Engineer: A tyrosine sits on a strand at this site, beside a helix bearing glutamates. The target is a PTS EIIA type-4 domain-containing protein from Bacteria candidate phyla.

Target sequence: MIYGIFTGHSNFALNAVESVEKIIGVQDNYSIVSNKELSSEDIFKTFQDILTENVKELHVFIFIDFYGSSISLPSMRIKQMYDSKVTLVFGYNMPMLLDFFIHRDKKNPLELQSKLIEVGRMGIR

Starting 84-residue minibinder: SLEFLKGFSEEERQRIWRKGRDGYRELEEAKSEKEILAVLKKLDEDELRALLEIVKRYTLPGKEEVVKLLKKEIERKKRREGRR

Structure prediction before any mutation:
Amino acid sequence: MIYGIFTGHSNFALNAVESVEKIIGVQDNYSIVSNKELSSEDIFKTFQDILTENVKELHVFIFIDFYGSSISLPSMRIKQMYDSKVTLVFGYNMPMLLDFFIHRDKKNPLELQSKLIEVGRMGIR
Amino acid sequence: SLEFLKGFSEEERQRIWRKGRDGYRELEEAKSEKEILAVLKKLDEDELRALLEIVKRYTLPGKEEVVKLLKKEIERKKRREGRR
């Protein structure tokens, strides 16, 4: 099982996952981290808490709304600490999220990462 | 876990989950325990269970206190309403 952490400014991640759940049903094994009123250090600690307390044995995909956002630095720190356990995806869209939830139980992390990137780019025309 | 949704139709699962999400958005704006309790009292047991799962998964200031109040209200509704 691959765990998902969806991150973004304001309600970006929340609304994206809500939209996914309206299409394919309520999903499990994910968290949403918004940077509302959170410092970079707060975001880092939130990721660390999720990885150590809630999903200790799972591979984790962290989706960041865009490269260079305020969430990027804490997510890269987490990747550096938990390297083989964490995959970062910068910039996501609805096709990517749909593909993640539909296929995460059928693919290893590298296969899934490659597929998500392809699907995301193909979803932009 | 989503076991509490087992046995509901997909339409009802979506309704229950939406009520949980609406509750979460109200909790983001709540400034006191009184305001938190007002949000919780409007929800039935299944809607509170959805809200609890959402609060556990999403960032929320004062999460630990909200979770405590949620668990108490779920138990209160369970005993008084007798729902299955």

Analyst: Every structure and effect on binding here is computed, not measured.

Engineer: In binder helix 1, R25 hydrogen-bonds to target N15 and forms a salt bridge with E18. Does R25I make the binder less effective?

Analyst: No, it is predicted to be about equally effective. Isoleucine loses both links and only grazes target L14, so they seem dispensable. The starting design remains the running best.

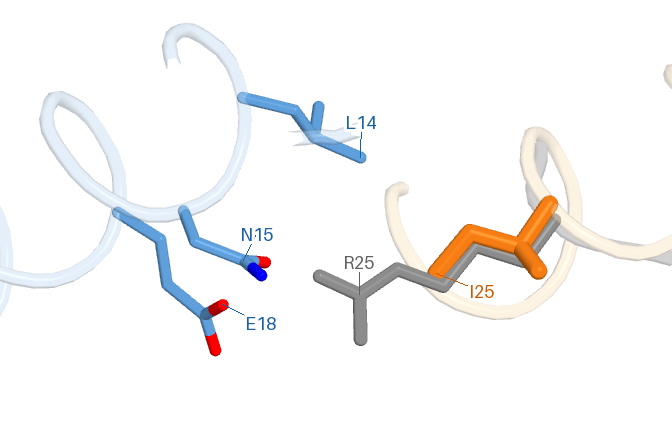
R25I near target L14, N15 and E18, with the old side chain gray, the new one orange and target residues blue. Dashes in these pictures mark polar contacts in a single prediction; a bond that most other predictions lack is treated as absent in the text.

Engineer: R18, in the same helix, has no steady target contact. If I introduce R18Q, does binding go down?

Analyst: No, predicted binding goes up, and this mutant becomes the running best. Glutamine only brushes target E18 and K22; removing a positive charge near K22 may ease repulsion.

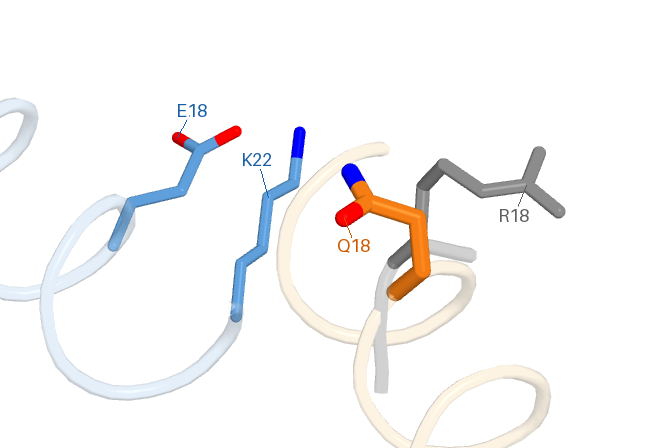
R18Q beside target E18 and K22.

Engineer: R57 in helix 3 bonds to the backbones of target Q27 and I32, pairs with D28 and rests against Y30. Should I worry about R57I?

Analyst: Yes, binding is predicted to worsen sharply. Isoleucine keeps the Y30 contact and the backbone bond to I32, so losing the polar links to Q27 and D28 probably matters.

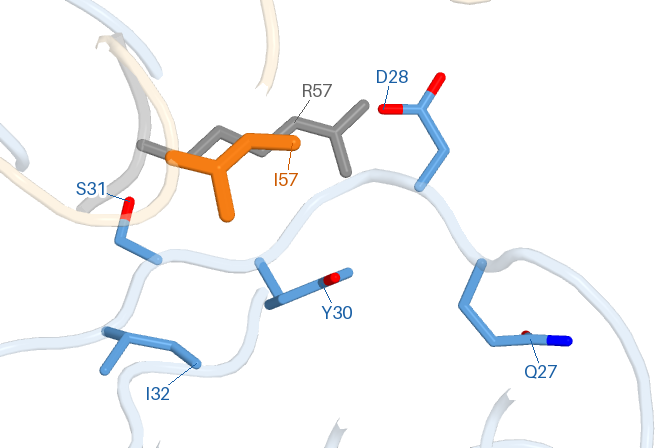
R57I with target Q27, D28, Y30 and I32.

Engineer: The binder's loop residue Y58 lies against target L14, Y30 and I32, hydrogen-bonding to Y30. Does Y58V weaken binding?

Analyst: No, modelled binding is about the same. Valine retains only the I32 contact, which suggests the ring is optional.

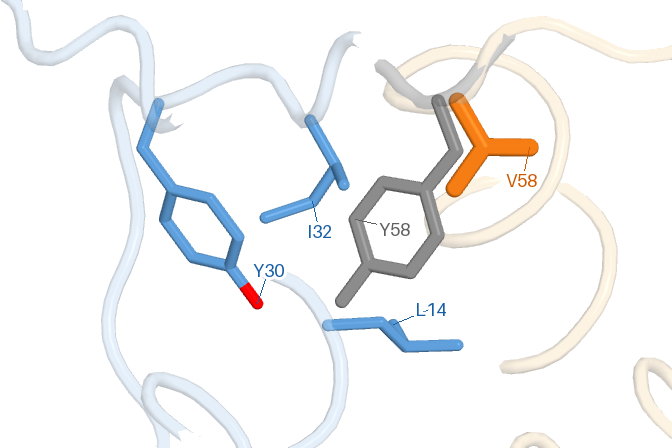
Y58V with target L14, Y30 and I32.

Engineer: W17 in helix 1 hydrogen-bonds to target E21 and leans on V26. With W17N, does binding go down?

Analyst: Yes, it is predicted to drop. Asparagine still touches V26 but loses the E21 bond, perhaps because it is too short.

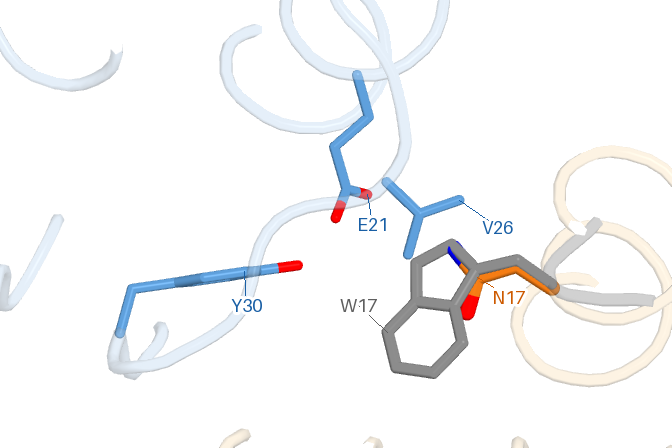
W17N near target E21, V26 and Y30.

Engineer: The binder's loop residue T59 pairs backbone to backbone with target I32, touches V33 and hydrogen-bonds to the S34 backbone. I'm worried T59Y might wreck binding. Should I be?

Analyst: Yes, binding is expected to worsen. Tyrosine keeps the I32 bond but trades V33 and S34 for target L38, probably being too bulky to nestle against the strand.

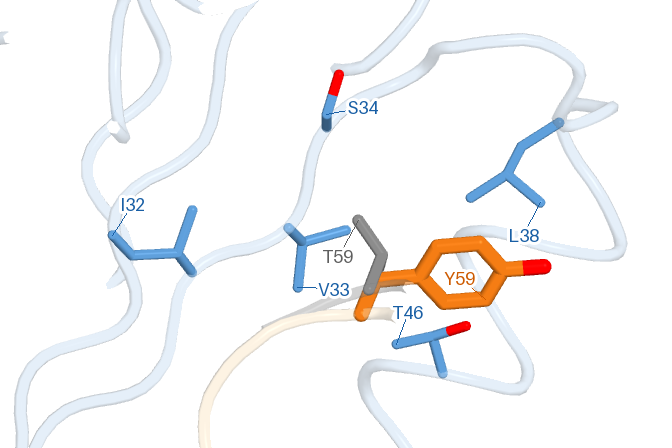
T59Y with target I32, V33, S34 and L38.

Engineer: Does T59N, at that same strand contact, render the binder less effective?

Analyst: No, about equally effective in the predictions. Asparagine loses V33 and S34 but hydrogen-bonds to the target's I32 backbone. A small polar residue apparently suffices.

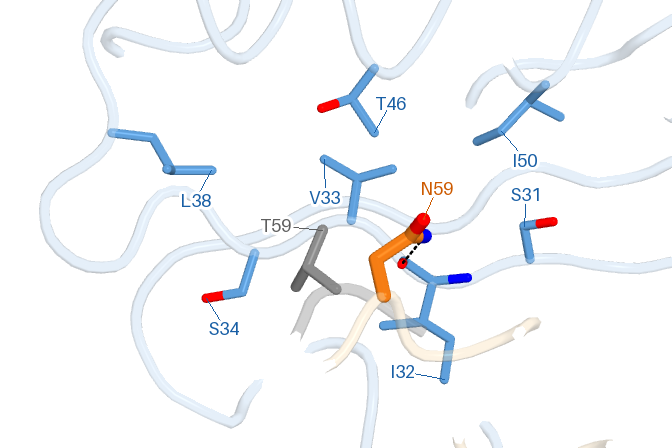
T59N along target S31, I32, V33 and S34.

Engineer: P61, in the binder's loop, makes no lasting target contact. If I introduce P61K, does binding fall?

Analyst: No, computed binding rises, and P61K joins R18Q in the running best. Lysine has no steady partner either, so contacts don't explain the gain.

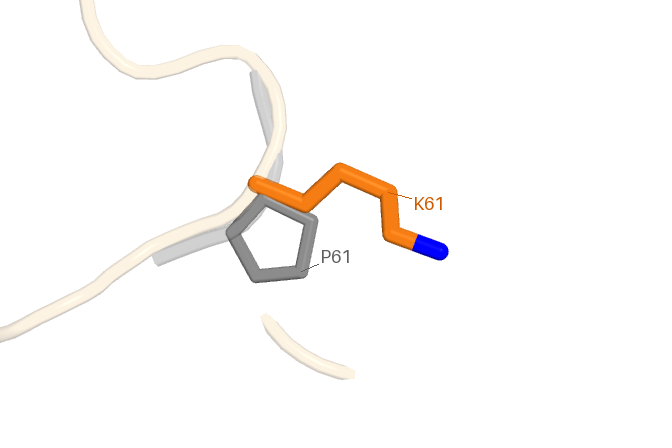
P61K, with no target residue close enough to draw.

Engineer: D46 in helix 3 also lacks a steady target partner. Is D46A cause for worry?

Analyst: No, it seems to leave predicted binding alone. Alanine makes no contact, and although binder K61 gains a salt bridge to target E37, the change isn't kept.

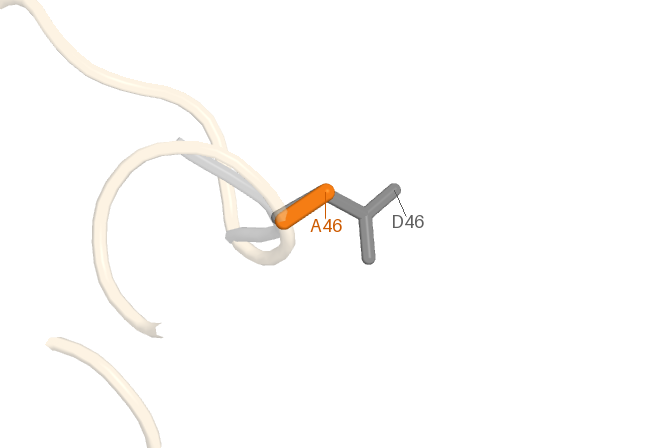
D46A, with no target residue in drawing range.

Engineer: Back to Y58, which touches target L14, Y30 and I32. Does Y58S make the binder less effective?

Analyst: No, it is modelled as about equally effective. Serine merely skims I32, again suggesting that bulk is unnecessary. Binder T59 loses its backbone bond to I32 but gains contact with target L38, which may compensate.

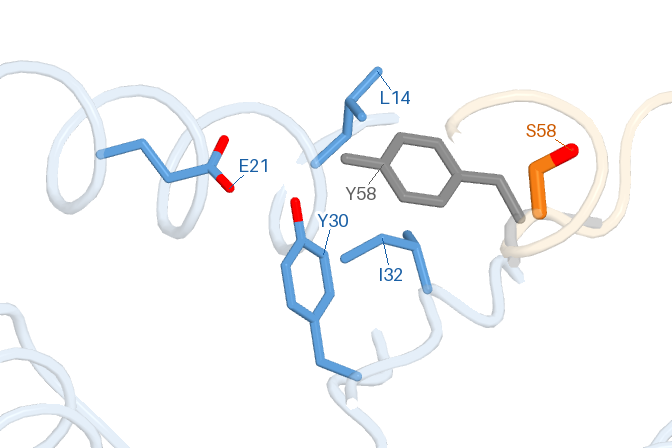
Y58S with target L14, Y30 and I32.

Engineer: If I introduce T59L, where threonine meets target I32, V33 and S34, does binding go down?

Analyst: Yes, predicted binding drops steeply. Leucine loses both hydrogen bonds and only grazes target I32, V33, T46 and I50. Unlike tyrosine and asparagine, it has no bond to the strand, which may explain the larger loss.

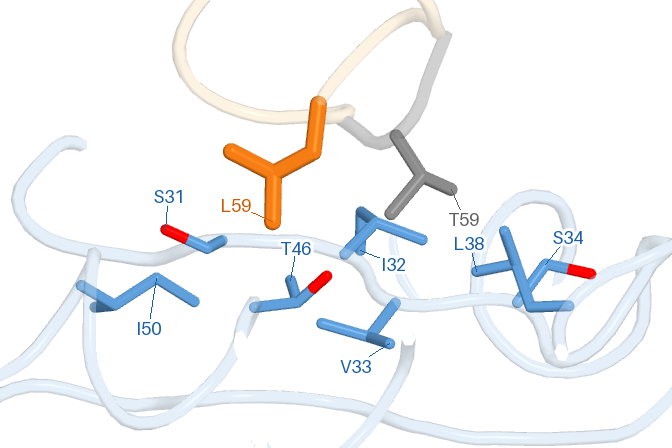
T59L among target I32, V33, S34, T46 and I50.

Engineer: Y58K replaces the ring lying against target L14, Y30 and I32. Should I be concerned?

Analyst: Yes, binding is predicted to be far worse. Lysine touches only I32, but so does valine, so the likely cost is placing a charge against a hydrophobic patch.

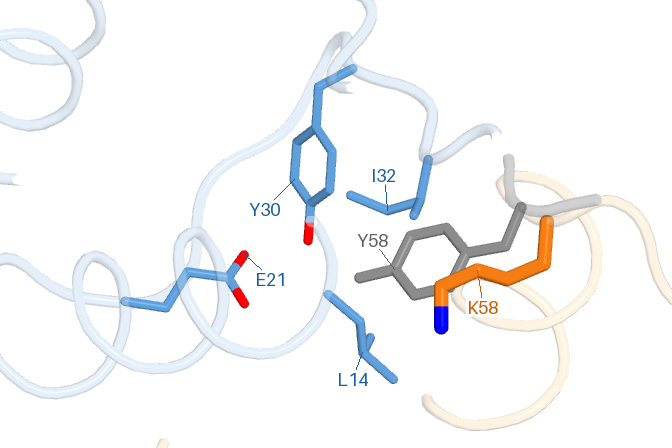
Y58K with target L14, E21, Y30 and I32.

Engineer: Does Y58D, with the opposite charge at that patch, weaken the binder?

Analyst: Yes, greatly, in the predictions. Aspartate touches target I32 and bonds to its backbone, but that probably cannot repay stripping water from a charged group.

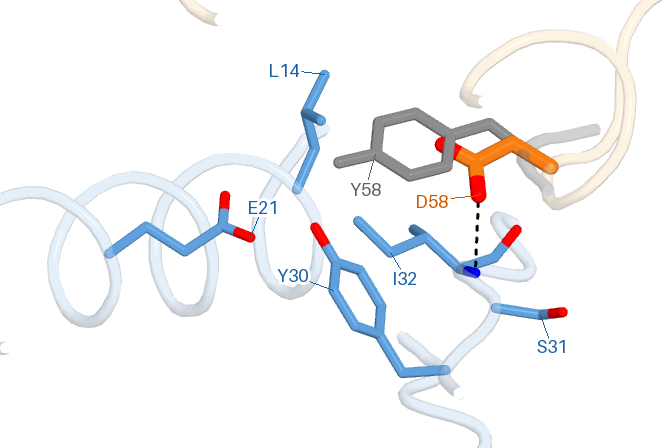
Y58D with target L14, Y30, S31 and I32.

Engineer: R21 in helix 1 rests on target E18 and forms a salt bridge with E21, close to the positive K22. With R21L, does binding fall?

Analyst: Yes, it is expected to drop. Leucine keeps the E18 contact, but losing the salt bridge seems to outweigh any relief from repulsion.

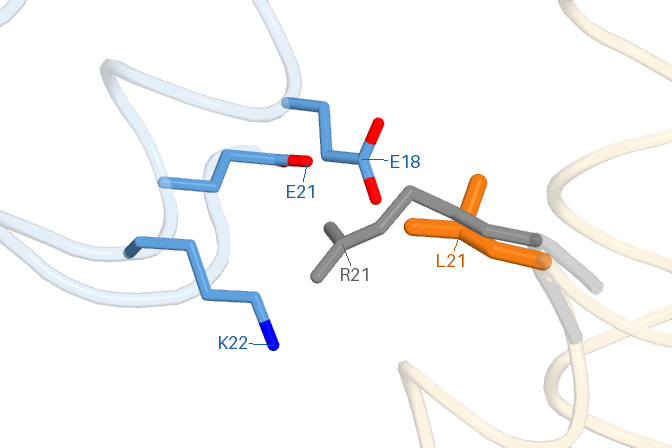
R21L facing target E18, E21 and K22.

Engineer: W17H swaps the ring that meets target E21 and V26 for a smaller one. Should I worry?

Analyst: Yes, modelled binding worsens. Histidine keeps both contacts, but binder L2 loses target V26 and D28, and binder R57 loses its bond to Q27. Tryptophan's bulk may support the surrounding interface.

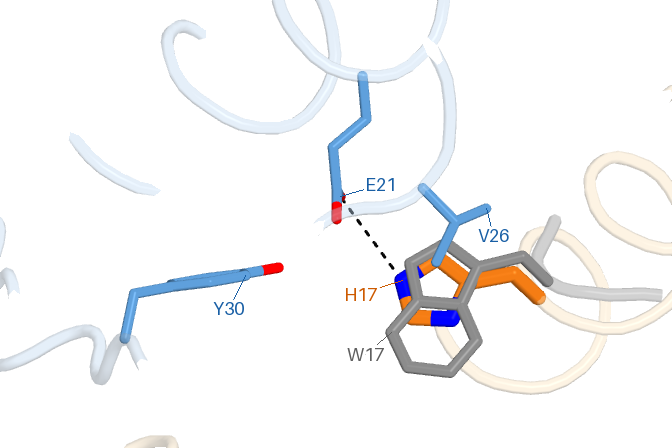
W17H near target E21, V26 and Y30.

Engineer: E75 in helix 4 has no steady target contact. Does E75A make the binder less effective?

Analyst: No, the prediction is about the same. Alanine makes no contact either, as fits a position outside the interface.

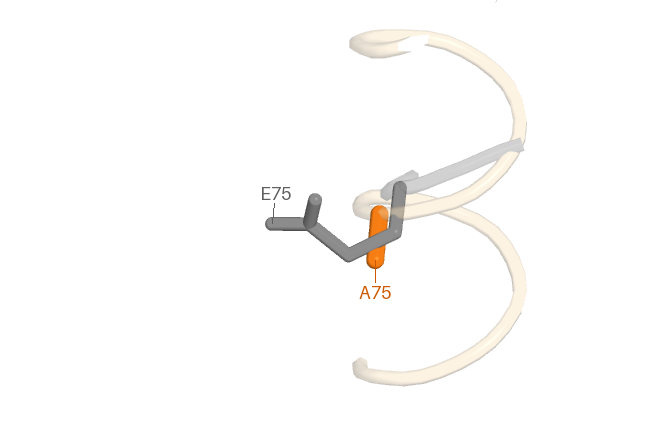
E75A, with no target residue near enough to show.

Engineer: Binder Q18 brushes target E18 and K22. If I restore arginine with Q18R, does binding go down?

Analyst: Yes, predicted binding drops, so glutamine stays. Arginine finds no steady partner, and its charge may again be unwelcome near K22.

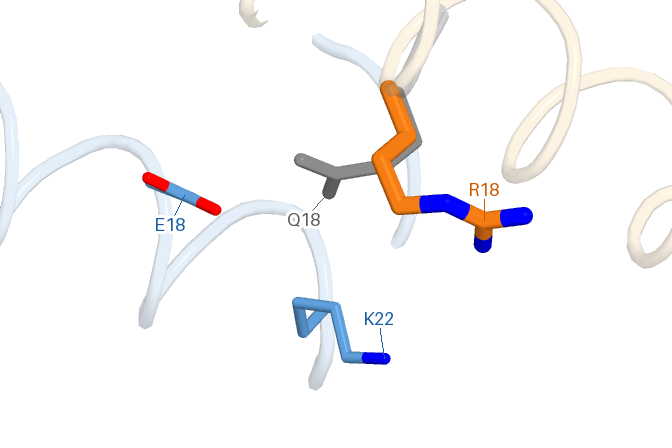
Q18R beside target E18 and K22.

Engineer: Y58F removes the hydroxyl from the binder tyrosine that hydrogen-bonds to target Y30. Might that wreck binding?

Analyst: No, computed binding holds about steady. Phenylalanine still lies against target L14, Y30 and I32, so the hydrogen bond appears expendable.

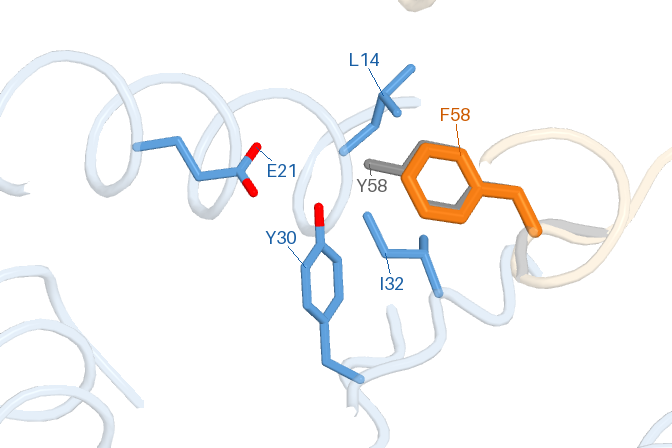
Y58F with target L14, Y30 and I32.

Engineer: Which design is best overall?

Analyst: The mutant carrying R18Q and P61K, which is predicted to bind far better than the start, with a confidently modelled interface.

Its sequence: SLEFLKGFSEEERQRIWQKGRDGYRELEEAKSEKEILAVLKKLDEDELRALLEIVKRYTLKGKEEVVKLLKKEIERKKRREGRR

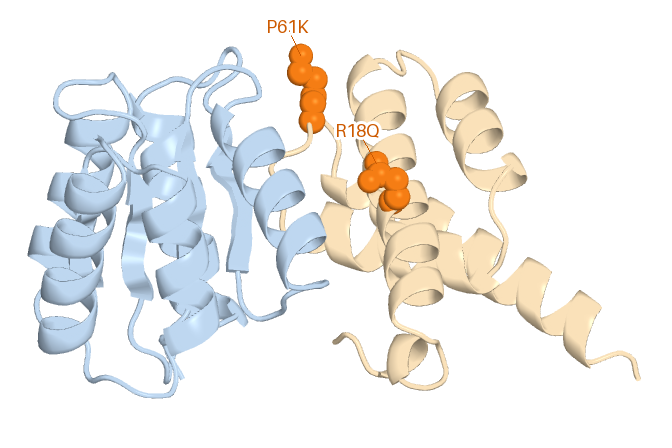
The final complex, with the target pale blue, the binder pale orange and the R18Q and P61K side chains as orange spheres.

Engineer: What does this target want from a binder?

Analyst: Along the target's strand and the loop before it, the predictions favor binder R57 reaching Q27 and D28, and a small polar residue at 59, threonine or asparagine, bonding to the backbone. Binder position 58 accepts tyrosine, phenylalanine, valine or serine, all uncharged. At the target's helix, they favor binder W17 and R21, both engaging E21. They also prefer glutamine to arginine at binder 18 and, for unclear reasons, lysine to proline at 61.

On the binder, they argue against either charge at 58, leucine or tyrosine at 59, smaller side chains at 17, and hydrophobic replacements for R21 or R57.